# Reading an antibody interface on a Bacillota N-acetyltransferase

The surface this antibody Fv covers spans the N-terminal helix of a Bacillota N-acetyltransferase, a second helix and neighbouring strands. All structures and binding outcomes here are computed, not measured.

Target: MSDAIREILSFGFNQLGSVRIQAFVCTENVASTEILKKFKFKEEGCLRQFECHSVTGECKDMWVYGLLNTEFQK

Starting design: VH: DVKLVESGGGLVKLGGSLKLSCAASGFTFSNYFMSWVRQTPEKRLELVAVILNIEGLMYYPDTVKGRFTISRDNAQNTLYLQMSSLKSEDTALYYCARFGLGLPLIFDYWGQGTTLTVSS VL: DVVMTQTPLSLPVSLGDQASISCRSSQSLVDSDGDNLLHWYLQKPGQSPKLLIYKASNRFSGVPDRFSGSGSGTDFTLKISRVEAEDLGVYFCSQSAVLPLTFGGGTKLEIK

Backbone model:
């Protein structure tokens, strides 16, 4: 796991003052979900047909992942 | 085939502004972390900005922080770089670059670049 | 910022020779998972950079096995066992252990 990604997350929490950071990830994108799980993001649901292609109209289901500031391990 | 095509470069005066675009195709753009990297006239490569596919997460080196803004439009498969307060040292060939899936912060594809020249 | 120093700056070779390029970093590139976050790119004449080796020693997809990477910590080496014409260009090392990501100054592999 890249320590550099941990720094970007820390920056997001500290500078933005965010209580929470969230991500929407295509359900088929295993690489991104593995990164999210490694940083202890919690899967909070599935948004059906959430992201649609502007040309073809094809829509994809998206996982919703969230990480609270209090859960983040610096 | 993966394709990244940068556009919007040109000649700009000191202190000016310019917006670069990068059209992406051949992959699911919204799945990837993206970046701008520049190559100076001396051929040095320098990171310009990083944008994750996680909400609100971007990174800028101190050399451009406060002057440049990276953004993306996942519906249009397009990456942007808004540049302002341009300096002579910003003269470079600007590449749109993709980080690999499973290879976080390791570039697996680069576009052809678009040239910015900052003149006095 | 982590300084990446490549040697030599220029490496003239004959086709079929072995080539060796060195990269040194100003601090360790080992991350908390134990990975050496040092990568190699080739920029052929008139082209953009392309990934060759990631995490010190792993060949990227489609990269011929005549390319090999080695090293750890602060000292890294890229070797080409038998140089071919398509291998000519500028080689850059890069690190992703510490932000900002930084690159070496490049090594130009050229025909002598």

Binder residues are marked HC (heavy chain) or LC (light chain); unmarked residues belong to the target. Numbering is sequential along each chain. The starting design is the first running best.

## Variant 1

Do LC D31R and LC D33Y make the association less stable?

Prediction: Yes, much less stable. In the running best, LC Asp31 sits near the like-charged Asp3, while LC Asp33 hydrogen-bonds to the Met1 backbone and forms a salt bridge with Lys38. The variant has no reliable pose, but tyrosine cannot supply that bridge, a plausible cost.

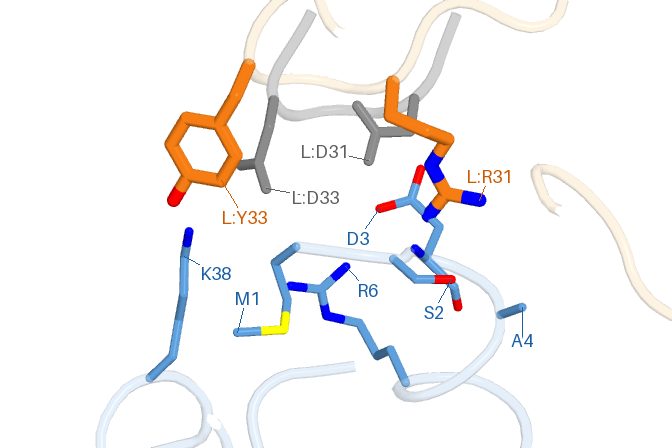
LC D31R and D33Y overlaid on the earlier pose near Met1, Asp3 and Lys38, with old side chains gray, new ones orange and target residues blue. Throughout, dashed lines are the polar contacts of just the one model drawn; the discussion ignores those that don't recur across predictions.

## Variant 2

What do HC T28R, HC L105V and LC L99D mean for target engagement?

Prediction: Probably far weaker engagement. HC Thr28 only grazes the target, but HC Leu105 rests on Ala4 and Ile5, and LC Leu99 on Ala4 and Ile8. The variant's placement is uncertain; a shorter side chain and a new charge may both suit this nonpolar patch poorly.

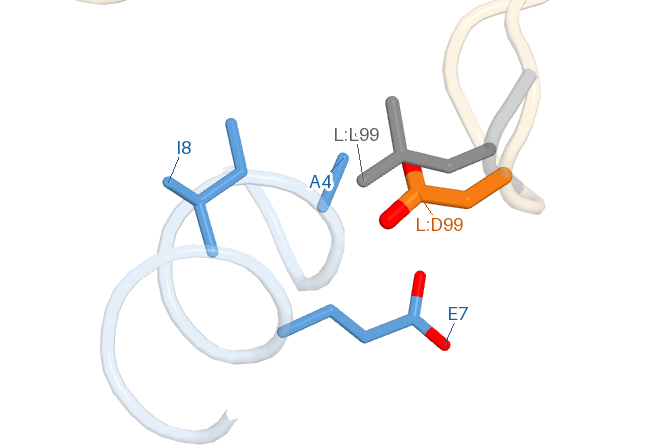
LC L99D overlaid on the earlier pose beside Ala4, Glu7 and Ile8.

## Variant 3

With HC G56T, HC Y59G and LC A97N, is binding tightened or loosened?

Prediction: Greatly loosened, by the look of it. Beforehand, HC Tyr59 leans on Ile8, while HC Gly56 and LC Ala97 merely brush Leu16 and Ala4. No dependable pose emerges. Moving glycines around could disturb CDR-H2, though the cause is unresolved.

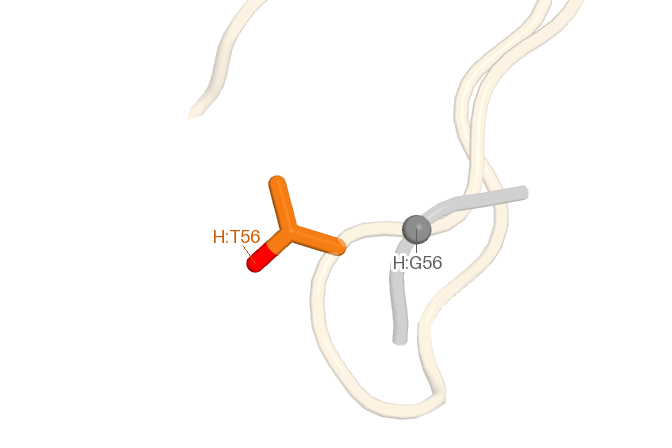
HC G56T overlaid on the earlier pose, with no target residue close enough to draw.

## Variant 4

Claim: the variant with HC P104L and LC D33E binds better than the running best. Agree or disagree?

Prediction: Disagree; it binds far worse. HC Pro104 normally sits against Ile5 and Ile35, and the variant cannot be placed with confidence. Leucine lacks proline's backbone restraint, and glutamate keeps the charge but may overreach its partners.

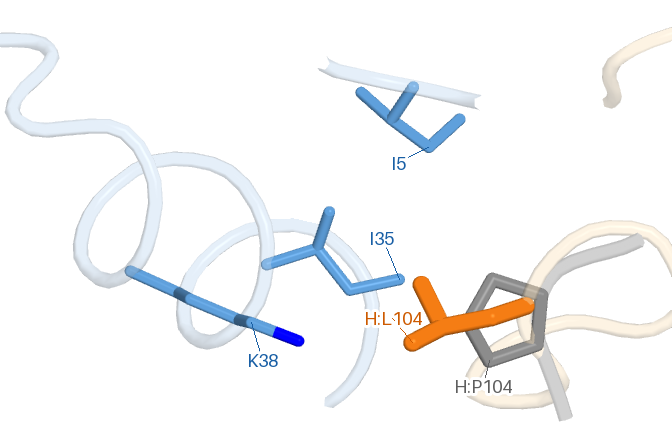
HC P104L with Ile5, Ile35 and Lys38.

## Variant 5

How do HC E55F and HC Y59M affect binding?

Prediction: Very unfavourably; binding suffers. HC Glu55 hydrogen-bonds to Gln22, including backbone to backbone, and HC Tyr59 covers Ile8. Phenylalanine offers no side-chain hydrogen bond, but without a trustworthy pose neither substitution can be singled out.

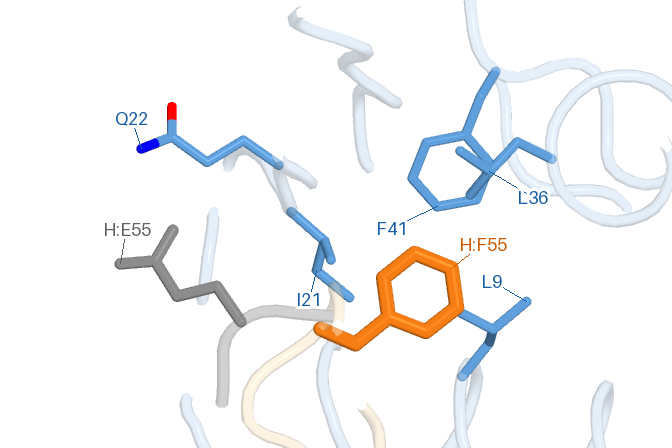
HC E55F overlaid on the earlier pose near Ile21, Gln22 and Leu36.

## Variant 6

Do HC S30T and HC G102L strengthen the binder's hold?

Prediction: No, binding gets weaker. HC Thr30 keeps serine's hydrogen bond to Glu51, and HC Leu102 presses on Ala31, which glycine only skimmed. These contacts do not explain the decline.

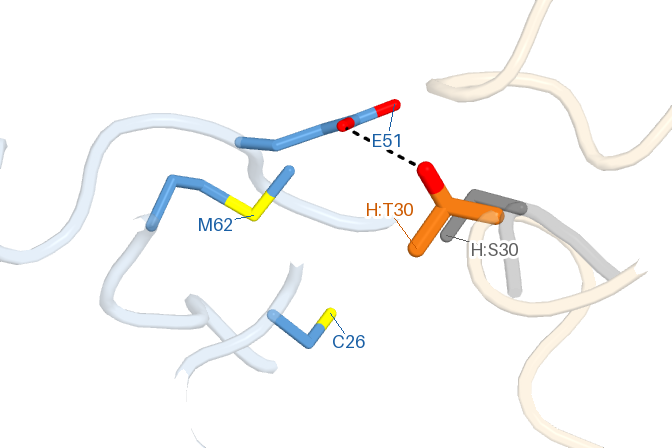
HC S30T with Cys26, Glu51 and Met62.

## Variant 7

Do HC N53W and HC G102N make the association less stable?

Prediction: No, it becomes more stable. Like the asparagine before it, HC Trp53 hydrogen-bonds to Ser32, but it also packs against Ala23, Val25, Ile35 and Leu36. HC Asn102, like glycine, hardly reaches Ala31.

HC Ile54 gives up Ala23 and Leu36, and HC Glu55 loses its backbone bond to Gln22. The large ring filling a nonpolar site between strand and helix is the likelier source of the gain, though it is not tested alone. Both substitutions join the running best.

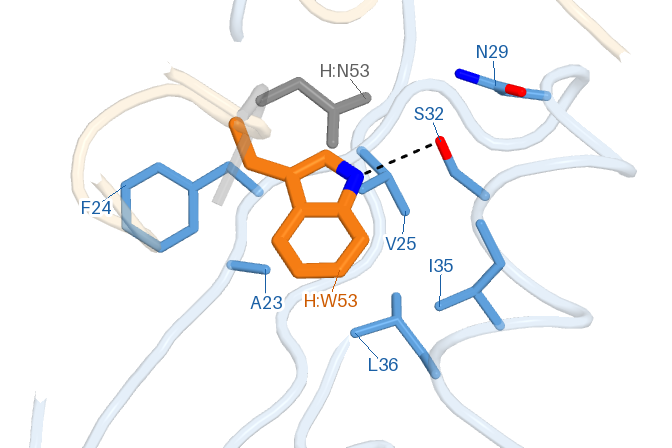
HC N53W among Ala23, Val25, Ser32, Ile35 and Leu36.

## Variant 8

What follows for target engagement from HC N31L, LC D31H and LC L37Y?

Prediction: Probably much weaker engagement. In the running best, HC Asn31 hydrogen-bonds to Asn29, LC Asp31 bonds to the backbone of Met1 and Asp3, and LC Leu37 touches Met1. No convincing pose results; disrupted polar contacts or crowding at Met1 could be responsible.

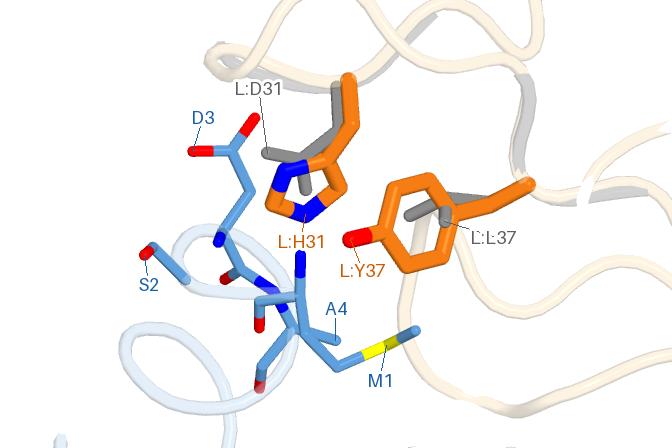
LC D31H and L37Y overlaid on the earlier pose beside Met1 through Ala4.

## Variant 9

With HC L57I, LC D33A and LC S96G, is binding tightened or loosened?

Prediction: Loosened, it appears. HC Ile57 keeps Ile21 but loses Leu9, and LC Ala33 forfeits both a hydrogen bond to Ser2 and the Lys38 salt bridge. LC position 96 stays marginal. The lost packing and charge pairing may both matter.

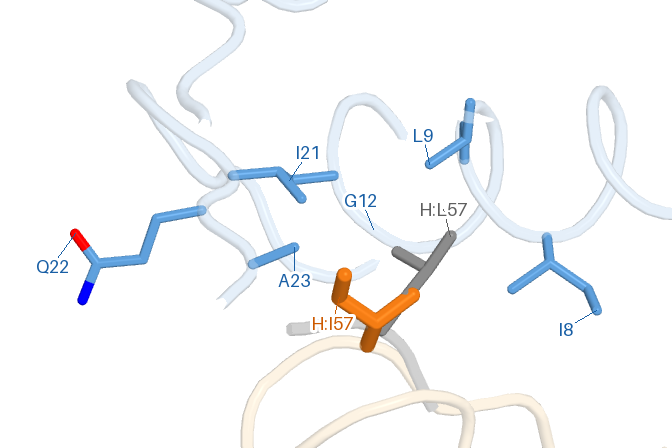
HC L57I near Ile8, Leu9 and Ile21.

## Variant 10

Claim: HC M58Y, LC L37M and LC S96L together beat the running best. Agree or disagree?

Prediction: Disagree; binding is about equal. HC Tyr58 and LC Leu96 turn glancing contacts into packing on Phe11 and Ala4, and LC Met37 still meets Met1. Among other shifts, HC Phe33 and HC Trp53 lose Ile35, perhaps cancelling the gains. The substitutions are not kept.

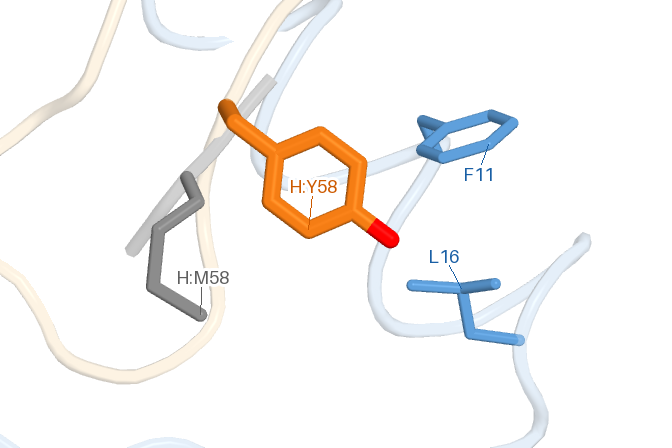
HC M58Y with Phe11 and Leu16.

## Variant 11

Characterise the effect of HC N31L, HC E55I and LC L37G on binding.

Prediction: Strongly unfavourable. HC Leu31 still touches Asn29 but makes no hydrogen bonds to it, LC Gly37 lets go of Met1, and HC Ser30 and HC Asn74 lose their bonds to Glu51. HC Ile55 gains packing on Gln22 and Phe24, apparently too little to compensate.

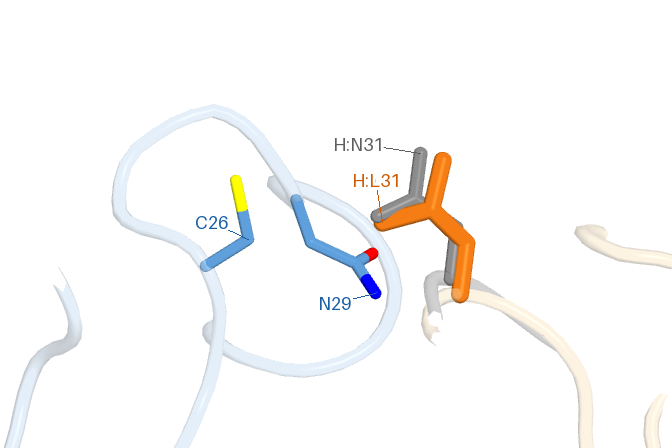
HC N31L with Cys26 and Asn29.

## Variant 12

Do HC L57D and LC D33Q strengthen the binder's hold?

Prediction: No, binding weakens. HC Asp57 loses leucine's packing on Leu9 and Ile21, nonpolar partners ill suited to a charge. LC Gln33 retains neither the Ser2 bond nor the Lys38 bridge. Either change could account for the drop.

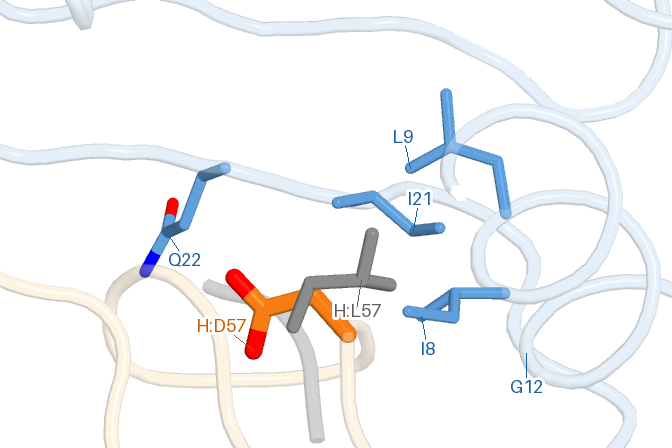
HC L57D near Leu9, Ile21 and Gln22.

## Variant 13

Do HC I54R and LC A97T make the association less stable?

Prediction: No, stability rises. HC Ile54 only skirts Phe24 and Glu51, whereas HC Arg54 hydrogen-bonds to the Gln22 backbone. LC Thr97, like alanine, stays on the fringe of Asp3 and Ala4.

Packing on Met1, Ile8 and Leu9 thins elsewhere, so the new bond to the strand is a plausible but unproven explanation. This variant becomes the running best.

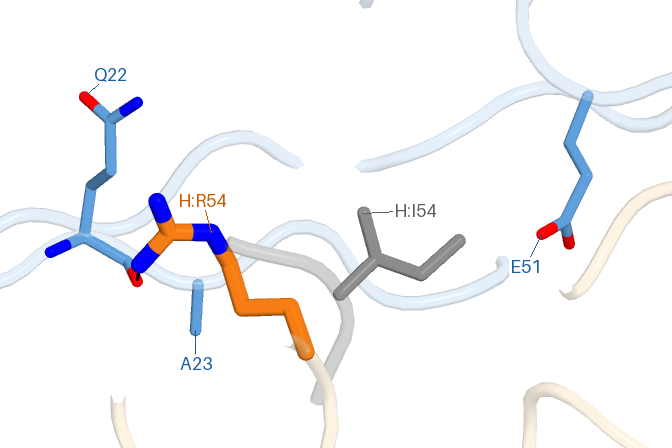
HC I54R with Gln22, Ala23 and Glu51.

## Variant 14

What do HC L57M, HC Y59S and LC L99V mean for target engagement?

Prediction: Probably stronger engagement. HC Met57 reaches both Leu9 and Ile21, where leucine now reaches only Ile21. LC Val99 preserves the contacts with Ala4, Glu7 and Ile8. HC Ser59 surrenders tyrosine's packing on Ile8 and Phe11, but HC Leu105 picks up Ile8 and Met1, and HC Tyr60 picks up Phe11.

HC Asn74 loses Glu51, yet the rearranged packing may fit the N-terminal helix better. All three substitutions are carried forward.

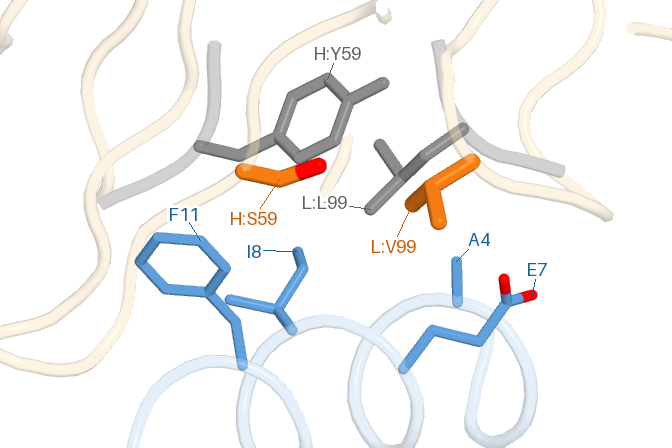
LC L99V and HC Y59S with Ala4, Glu7, Ile8 and Phe11.

## Variant 15

With HC P104W and LC T97I, is binding tightened or loosened?

Prediction: Much loosened, seemingly. HC Pro104 nestles against Met1 and Ile35, whereas HC Trp104 finds no lasting contact. LC Ile97 gains packing on Ser2 and backbone bonds to Asp3 and Ala4, but HC Phe33 loses Ile35 and HC Leu105 loses Met1. Replacing proline may reshape CDR-H3.

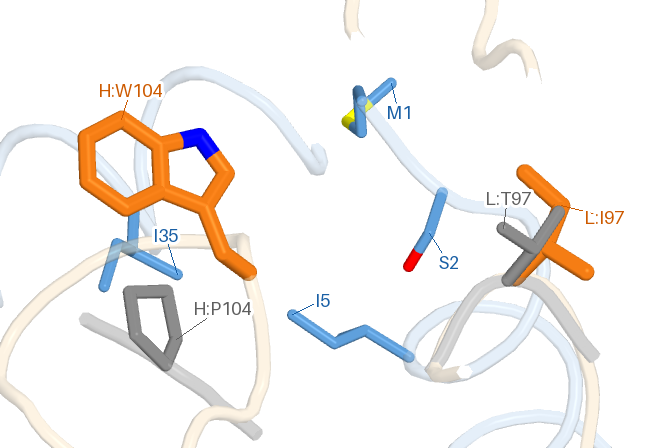
LC T97I and HC P104W with Met1, Ser2, Ile5 and Ile35.

## The resulting design

Variant 14 is the overall best, with a confidently modelled interface and far better predicted binding than the start. It carries HC N53W, I54R, L57M, Y59S and G102N, plus LC A97T and L99V.

Final design: VH: DVKLVESGGGLVKLGGSLKLSCAASGFTFSNYFMSWVRQTPEKRLELVAVILWREGMMSYPDTVKGRFTISRDNAQNTLYLQMSSLKSEDTALYYCARFGLNLPLIFDYWGQGTTLTVSS VL: DVVMTQTPLSLPVSLGDQASISCRSSQSLVDSDGDNLLHWYLQKPGQSPKLLIYKASNRFSGVPDRFSGSGSGTDFTLKISRVEAEDLGVYFCSQSTVVPLTFGGGTKLEIK

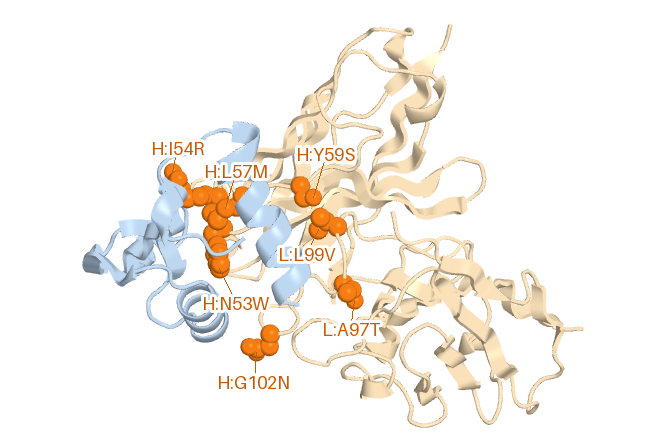
The final complex, with the target pale blue, the binder pale orange and side chains that differ from the start as orange spheres.

## What this target wants

The predictions favour nonpolar coverage of both helices and the adjoining strand. That means tryptophan at HC 53 between Val25 and Ile35, methionine at HC 57 over Leu9 and Ile21, and proline at HC 104 against Ile35. Leucine at HC 105 and valine or leucine at LC 99 cover Ala4 and Ile8.

Around that core, they favour polar partners: HC Ser30 for Glu51, HC Asn31 for Asn29, HC Arg54 beside Gln22, LC Asp31 for the N-terminal backbone and LC Asp33 for Ser2 and Lys38.

They disfavour acidic residues at HC 57 or LC 99, and every tested replacement of HC Asn31, HC Glu55, HC Pro104, LC Asp31 or LC Asp33. Added packing does not always improve the prediction. Because every variant combines substitutions, each single-position preference remains an inference.